What a minibinder against a GreA/GreB family elongation factor needs, one mutant at a time

The target is a GreA/GreB family elongation factor from Sediminispirochaeta, and the sequence here may be one domain of it.

Target sequence: MTEKRIVLSRREYEKLWNIIEAMRSSNRLREPYLRHLYDELQAAVVLDEGVLPAGTVTLYAEVAYTNLSTGSRHQASIVFPADQNHDEKRYSIFTPLGAALIGESEHNRTICYAPAGDIPLRIDAITPPVH

Starting minibinder: QSEKDRKTFEDIIEMMPKKYRKAFREVFNNLGLEGLLEAFIFMDQLSSDDPEKDFKKFKRFVKSLYRRYRRR

Co-folded model of the target and the binder:
């Protein structure tokens, strides 16, 4: 929370920033999770694809996490909107869960700003994407 | 169209299923980035298990969007 520098590849960052900044300038950054994503992107550490640290949540990686309010354990992948599929636990980056997980490090805590209230999460494990 | 708006359009298009791309291009050409962002936010909220039903809802939304912008 006090150290909230997510890590993104340059390609991921440039696309996400272009879109979220356009939402802000068009006064469409009204949902708390979108404002959170905007804030995270402003402070992001941007690296080239080949130097991303192991244990970083990237797009299409499988993420195991714990809901710290309930203790329940979950799996998800964060994807672009075209590939979202809730039955297969694939969620858009432009959702509360996607915004909370993207670019986070394994073992870190983050906050999911959901409509029903803030949900503290802990990232337990990350499996990099396969072909 | 500004260079920045065109780049944002291209980034959004790259994230879309192919069946949505024609509609997004038309929205951008006719209504600019403002209309494009409204359509994008609406589409992102379509998370049902039925992609064909989602696409029909999206097309209906785009028609209503054109009506709103024509009356401005």
């Amino acid at each position: 929370m006090t150290e909230k520098r997510i890590v993104l590849s340059r390609r991921e960052y440039e696309k996400l920033w272009n879109i979220i900044e356009a939402m802000r300038s068009s006064n469409r950054l009204r949902e708390p999770y979108l404002r959170h994503l905007y804030d995270e992107l402003q402070a992001a550490v941007v690296l080239d694809e080949g130097v991303l640290p192991a244990g970083t949540v990237t797009l299409y990686a499988e993420v195991a996490y714990t809901n710290l309010s309930t203790g329940s354990r979950h799996q998800a992948s964060i994807v672009f909107p075209a590939d979202q599929n809730h039955d297969e636990k694939r969620y858009s980056i432009f959702t509360p869960l996607g915004a909370a997980l993207i670019g986070e490090s394994e073992h870190n805590r983050t906050i999911c700003y959901a409509p029903a209230g803030d949900i503290p999460l802990r990232i337990d494990a990350i499996t990099p994407p396969v072909h | 169209q500004s260079e920045k708006d065109r780049k944002t359009f291209e980034d959004i298009i790259e994230m879309m299923p192919k069946k949505y791309r024609k509609a997004f291009r038309e929205v951008f050409n006719n209504l600019g980035l403002e209309g494009l962002l409204e359509a994008f936010i609406f589409m992102d909220q379509l998370s049902s298990d039925d992609p064909e039903k989602d696409f029909k809802k999206f097309k209906r939304f785009v028609k209503s969007l054109y009506r709103r912008y024509r009356r401005r």

Every structure and every binding outcome below is inferred from computed models; nothing has been measured in the lab.

The first mutant has glycine in place of Ser47, in the loop after helix 3 of the binder. Predicted binding is unchanged, so the parent (the best design so far) stays as it is. In the parent, Ser47 packs against the target's His86, and glycine leaves only a slight touch there. Since losing the side chain costs nothing visible, that contact probably contributes little.

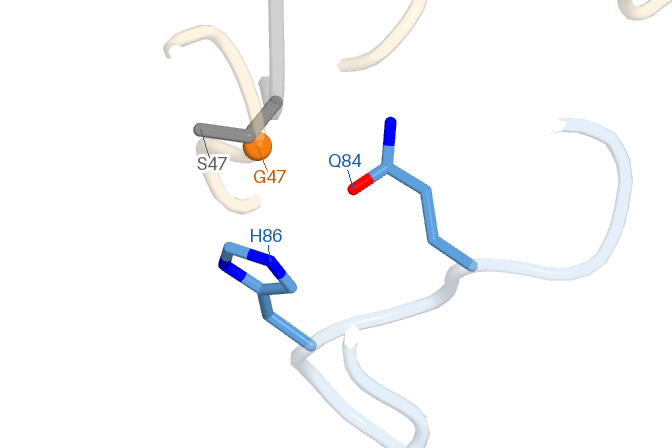
Close-up of glycine in place of Ser47, with the target's Gln84 and His86; the old side chain is gray, the new one orange and the target's residues blue. The close-ups each come from a single predicted structure, whose polar contacts are dashed; the text follows the consensus of the predictions, so the two can differ.

The next mutant carries three swaps: isoleucine in place of Glu38 on helix 3, and lysine in place of Leu46 and serine in place of Asp49 in the loop after it. Together they are predicted to impair binding, and the parent is kept. Glu38 packs on the target's Arg28 and forms a salt bridge with it; isoleucine keeps only the packing. Lys46 loses Leu46's light touch on Gln84, while Ser49 removes a negative charge sitting near the target's Asp87. The lost salt bridge is a likely contributor, but the three effects can't be separated.

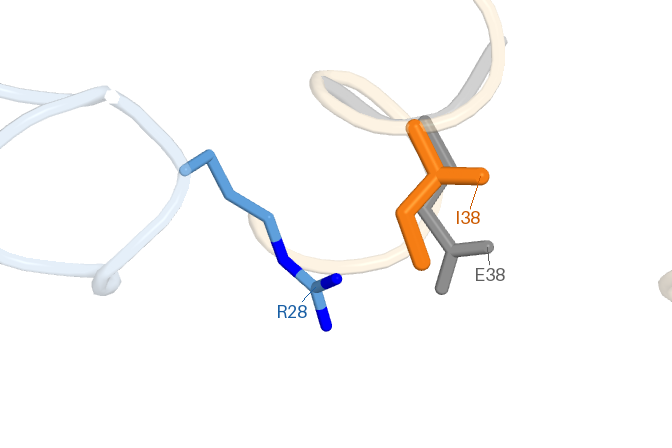
Close-up of isoleucine in place of Glu38, with the target's Arg28.

Now a single swap near the end of helix 3: asparagine in place of Asp44. It is predicted to improve binding by a large margin, and it becomes the new parent. Asp44 hydrogen-bonds to the target's Ser92. Asn44 keeps that bond and also packs on the target's Pro81 and Phe94. A neutral side chain probably sits more comfortably than a charged one beside those two nonpolar residues.

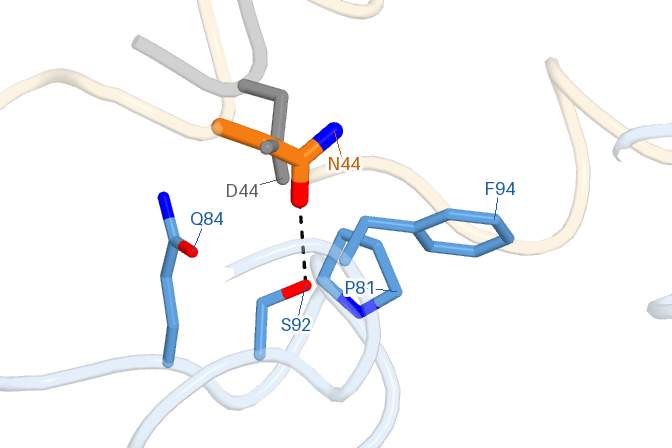
Close-up of asparagine in place of Asp44, with the target's Pro81, Gln84, Ser92 and Phe94.

On helix 1, glutamine in place of Thr8 is expected to reduce affinity sharply, so the parent doesn't change. Thr8 lightly touches the target's Asn18, Ile19 and Ala22. Gln8 does pack on Ala22, yet the neighboring Asp11 loses its packing on the target's Lys15 and Ile19. The longer, more polar side chain may simply be too much for this spot.

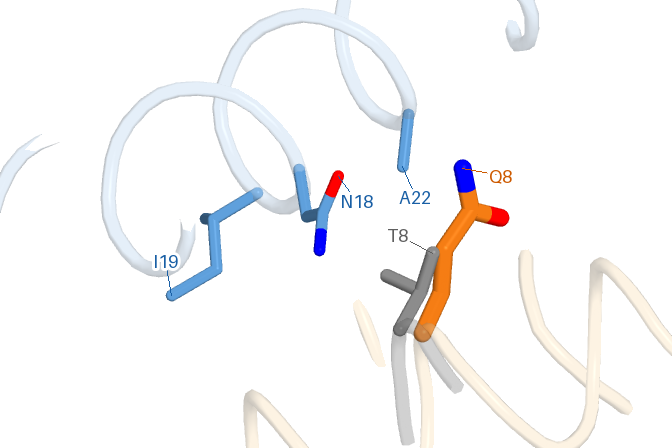
Close-up of glutamine in place of Thr8, with the target's Asn18, Ile19 and Ala22.

The same position is tried with serine in place of Thr8. This too is predicted to destabilize the complex strongly, and the swap is dropped. Ser8 still grazes Asn18 and Ala22 but no longer reaches Ile19, and Asp11 again loses its packing on Lys15. Serine lacks threonine's methyl group, which may matter here, though such small contact changes don't fully account for so large a drop.

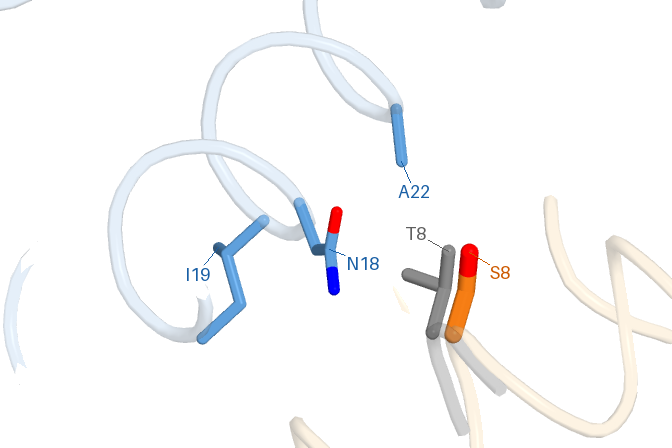
Close-up of serine in place of Thr8, with the target's Asn18, Ile19 and Ala22.

Two swaps come together in the next mutant: aspartate in place of Glu38 and serine in place of Asp49. Predicted binding is improved, plainly though not hugely, and both swaps carry forward into the new parent. The shorter Asp38 gives up the packing on Arg28 but keeps the salt bridge, while Ile41 on the same helix now packs on that arginine. Ser49 takes a negative charge away from the target's Asp87, which should ease repulsion. Which swap matters more is not resolved.

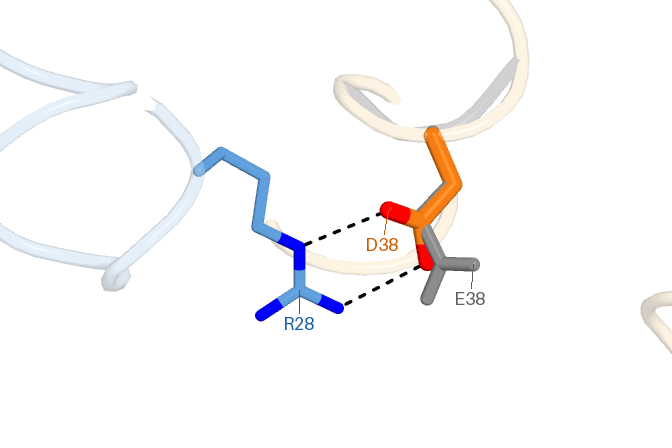
Close-up of aspartate in place of Glu38, with the target's Arg28.

With glutamine in place of Glu34, earlier on helix 3, predicted binding is unchanged and the parent stands. In this parent Glu34 packs on Arg28. Gln34 only brushes Arg28 and Ser26, but Leu37 picks up packing on Arg28. That gain may offset the loss, and a negative charge at position 34 doesn't look essential here.

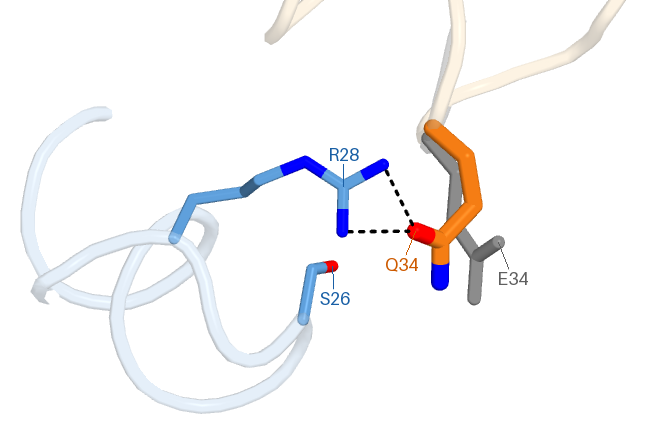
Close-up of glutamine in place of Glu34, with the target's Ser26 and Arg28.

A bolder mutant combines tryptophan in place of Glu14 on helix 1, leucine in place of Pro17 in the loop that follows, and phenylalanine in place of Leu37 on helix 3. It is predicted to impair binding severely, and none of the swaps is kept. The parent has a salt bridge from Glu14 to the target's Lys15, packing of Pro17 on Ala82, and packing of Leu37 on Ala22 and Met23. For the mutant, the model doesn't settle on a reliable arrangement, so its new contacts can't be read and no one swap can be blamed.

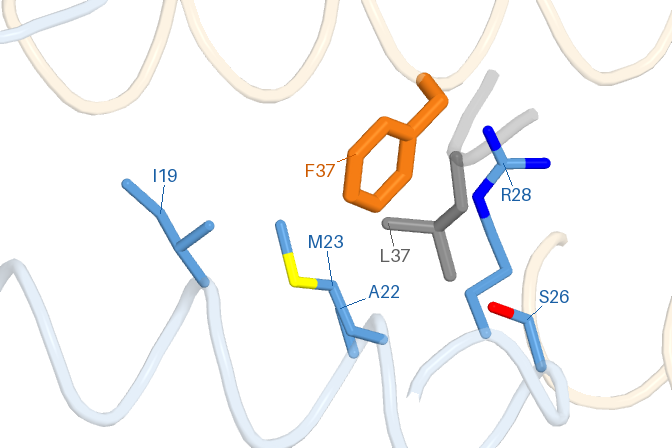
Close-up of phenylalanine in place of Leu37, with the target's Ile19, Ala22, Met23, Ser26 and Arg28.

Glutamine in place of Glu34 returns, now paired with alanine in place of Arg72 at the binder's tail end. Predicted binding is once more unchanged, and the parent remains. Gln34 hydrogen-bonds to Ser26 and Arg28, and Leu37 again gains packing on Arg28. Arg72 sits near Arg28 with the same charge, so alanine removes some likely repulsion, but no net benefit shows.

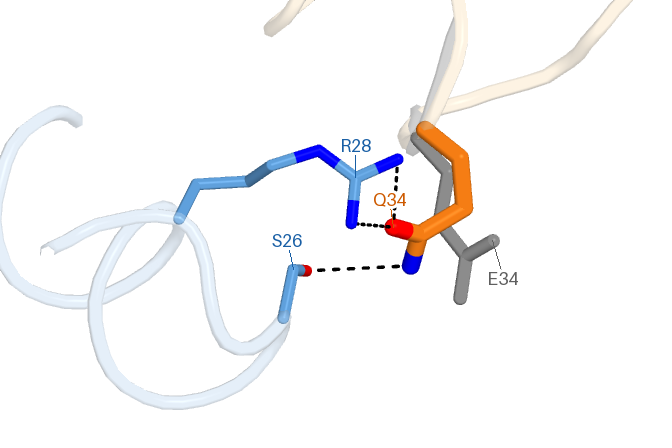
Close-up of glutamine in place of Glu34, with the target's Ser26 and Arg28.

Back at position 38, tyrosine in place of Asp38 is predicted to destabilize the complex by a wide margin, so Asp38 stays in the parent. Tyr38 packs on Arg28 and hydrogen-bonds to it, but the salt bridge is gone. Ile41 and Tyr69 also lose their contacts with that arginine. A neutral ring seems a poor substitute for a negative charge facing a positive one.

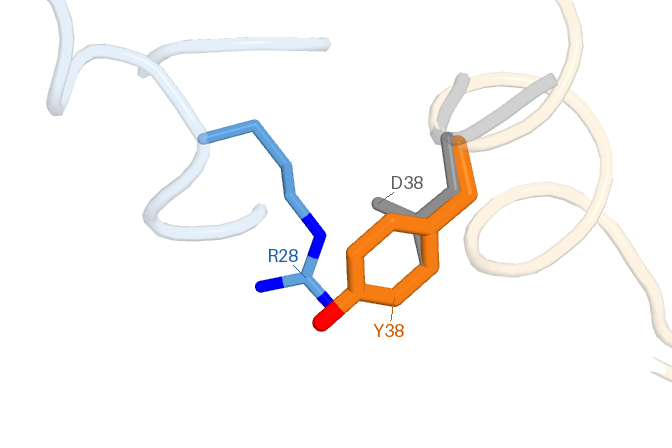
Close-up of tyrosine in place of Asp38, with the target's Arg28.

The following mutant has phenylalanine in place of Leu37, threonine in place of Asp38 and valine in place of Leu46. Together they are expected to reduce affinity, and the parent is retained. Phe37 keeps the packing on Ala22 and Met23 and adds Arg28, but Thr38 has no steady contact with the target, so the salt bridge to Arg28 disappears. Ile41 loses its packing on Met23 and Arg28, and Phe40 its packing on Ile19. Losing the charge at position 38 probably hurts, though the other two swaps may share in the result.

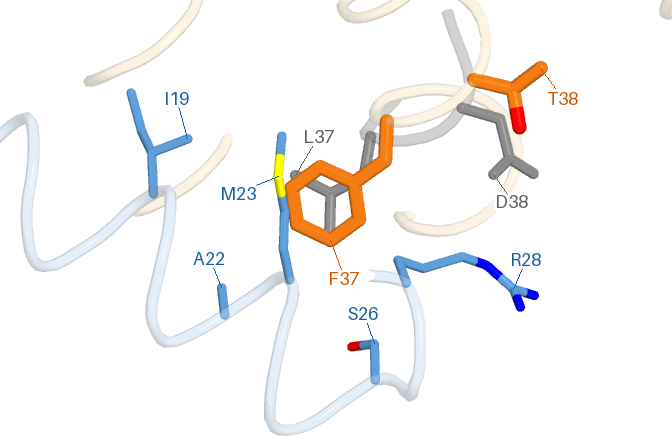
Close-up of phenylalanine in place of Leu37 and threonine in place of Asp38, with the target's Ile19, Ala22, Met23, Ser26 and Arg28.

In the middle of the helix 3 contact surface, tyrosine in place of Phe40 sharply reduces predicted binding, and the parent keeps its phenylalanine. Phe40 packs on the target's Ile19, Met23, Pro81 and Phe94. Tyr40 holds on to all of these except Pro81, and Asp11 even gains a salt bridge with Lys15. The likeliest cost is the added polar hydroxyl in a largely nonpolar pocket.

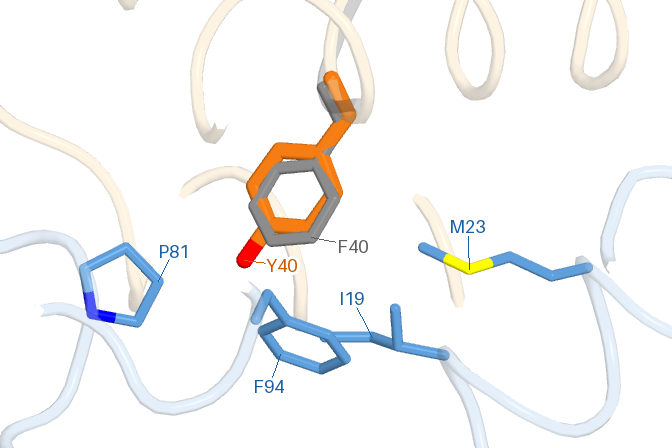
Close-up of tyrosine in place of Phe40, with the target's Ile19, Met23, Pro81 and Phe94.

Three swaps are combined next: isoleucine in place of Met15 at the end of helix 1, glycine in place of Ser47, and glutamate in place of Ser64 on helix 4. The trio is predicted to improve binding, and all three pass into the new parent. Ile15 packs on Ile19, Phe80 and Pro81 and keeps its backbone hydrogen bond with Ala82, while giving up Met15's packing on Lys15 and Leu16. Gly47 keeps a backbone hydrogen bond with His86, and position 64 has no steady target contact before or after. Pro17 and Met43 gain packing on Pro81, and Leu37 on Arg28. A compact nonpolar side chain at position 15 may help, but no mutant tests it alone.

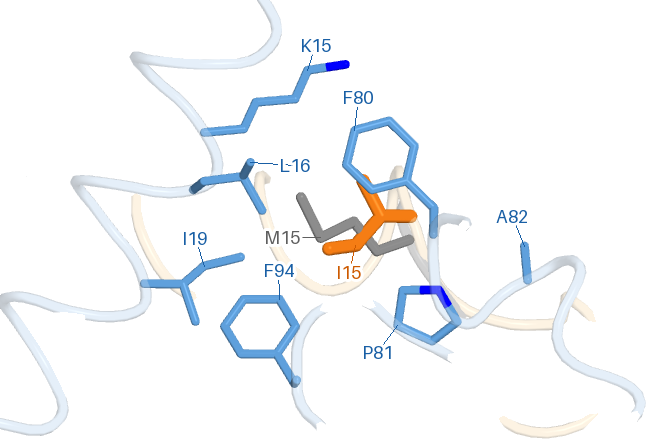
Close-up of isoleucine in place of Met15, with the target's Lys15, Leu16, Ile19, Phe80, Pro81, Ala82 and Phe94.

Another triple has alanine in place of Met16, aspartate in place of Asn30 and glutamate in place of Asp38. Predicted binding is unchanged, and the parent carries on as before. Glu38 packs on Arg28 and forms the salt bridge just as Asp38 does, consistent with either acid serving there. Ala16 grazes Pro81 and Ala82 as Met16 did, and position 30 has no steady contact either way. Leu37 loses its packing on Arg28, while Thr8 gains some on Ile19.

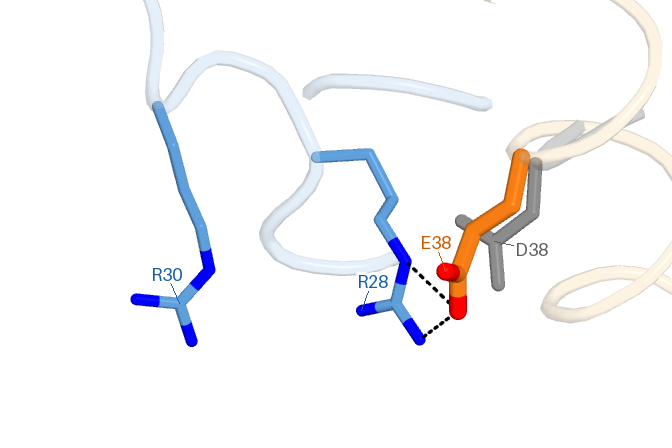
Close-up of glutamate in place of Asp38, with the target's Arg28 and Arg30.

The next mutant puts tyrosine in place of Leu33, arginine in place of Glu34 and phenylalanine in place of Leu46. Binding is predicted to be impaired badly, and the set is discarded. In the current parent, Glu34 both packs on Arg28 and forms a salt bridge with it; Arg34 still packs there but sets one positive charge against another. Tyr33 gains packing on Ala22, and Phe46 keeps the backbone hydrogen bond to Gln84. Charge repulsion at position 34 is a reasonable suspect, but not an isolated one.

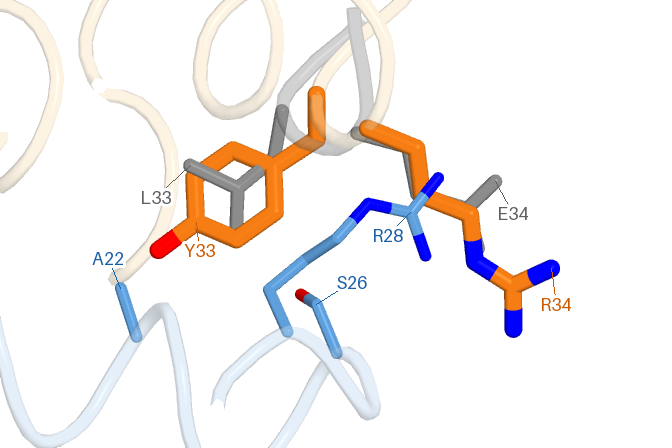
Close-up of tyrosine in place of Leu33 and arginine in place of Glu34, with the target's Ala22, Ser26 and Arg28.

Lysine in place of Glu34 is then joined by tyrosine in place of Asn44. The pair is expected to reduce affinity greatly, leaving the parent untouched. Lys34 keeps packing on Arg28 without the salt bridge. Tyr44 packs on Phe94 but loses the contacts with Pro81 and Ser92, including the hydrogen bond, and Met43 loses its contacts with Pro81 and Gln84. Both the reversed charge and the bulky ring could plausibly contribute.

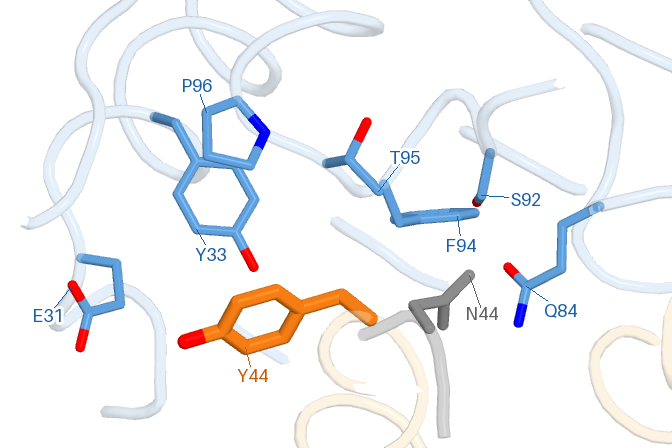
Close-up of tyrosine in place of Asn44, with the target's Glu31, Tyr33, Gln84, Ser92, Phe94, Thr95 and Pro96.

On helix 1, glutamine in place of Lys7 and valine in place of Thr8 together leave predicted binding unchanged, and the parent is not replaced. Gln7 touches Asn18 as lightly as Lys7 did. Val8 keeps the packing on Ala22 and adds Asn18, while Leu37 loses its packing on Arg28. Valine is close to threonine in size and shape, which may be why it is tolerated.

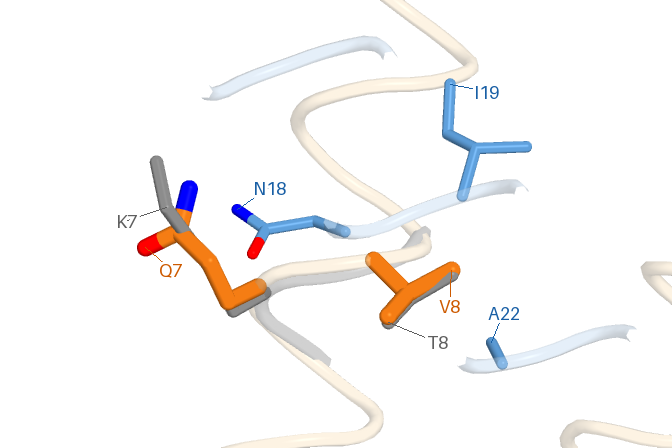
Close-up of glutamine in place of Lys7 and valine in place of Thr8, with the target's Asn18, Ile19 and Ala22.

Phenylalanine in place of Leu37 appears again, this time with tyrosine in place of Ser49. The two are predicted to destabilize the complex, and the parent stays. Phe37 keeps all of Leu37's packing and adds Ser26, while Tyr49 packs on Asp87 but loses Ser49's hydrogen bond to it. Elsewhere, Asp11 loses contacts with Lys15 and Asn18, and Phe40 with Ile19. The larger ring at position 37 may disturb its surroundings, but the swap at 49 clouds the reading.

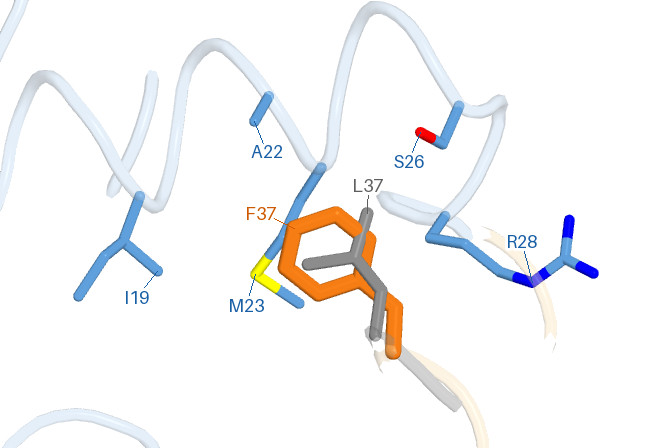
Close-up of phenylalanine in place of Leu37, with the target's Ile19, Ala22, Met23, Ser26 and Arg28.

The best design overall is therefore the parent with isoleucine at 15, aspartate at 38, asparagine at 44, glycine at 47, serine at 49 and glutamate at 64. Its predicted binding is far better than that of the starting minibinder.

Final minibinder: QSEKDRKTFEDIIEIMPKKYRKAFREVFNNLGLEGLLDAFIFMNQLGSSDPEKDFKKFKRFVKELYRRYRRR

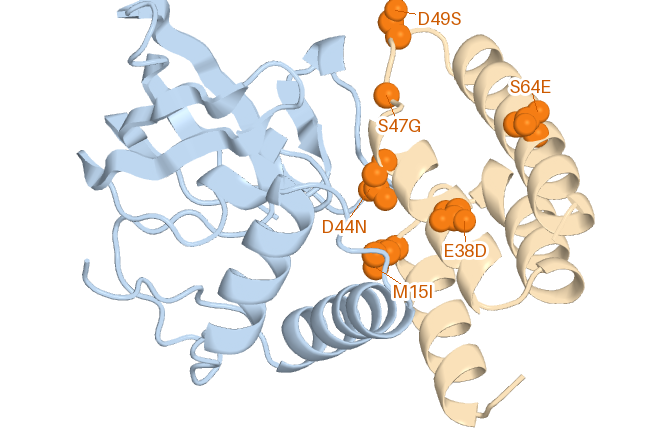
The whole final complex, with the target in pale blue, the binder in pale orange and the side chains that differ from the start as orange spheres.

What do the predictions favor against this target? Helices 1 and 3 of the binder carry most of the interface, and the loop after helix 3 adds a few contacts. At position 40, keep phenylalanine: it faces Ile19, Met23, Pro81 and Phe94, and even one added hydroxyl is predicted to be costly. At 44, use asparagine, which can hydrogen-bond to Ser92 and pack beside Pro81 and Phe94; aspartate is clearly worse, and tyrosine looks poor, though it was tried only alongside another swap.

Arg28 on the target wants a negative charge at position 38. Aspartate and glutamate both appear to serve, while isoleucine, tyrosine and threonine all go with weaker predicted binding. Position 34 is more forgiving: glutamine is tolerated, but lysine and arginine appear only in mutants that fare badly, so a positive charge there is best avoided.

Position 8 favors threonine, with valine apparently acceptable; serine and glutamine are both predicted to be costly. At 37, leucine is the safer choice, since phenylalanine comes with a loss each time, always in company. Isoleucine at 15 and serine at 49, in place of an acid near Asp87, are sensible choices whose individual value remains unproven. Glycine at 47 is at least harmless when tried alone.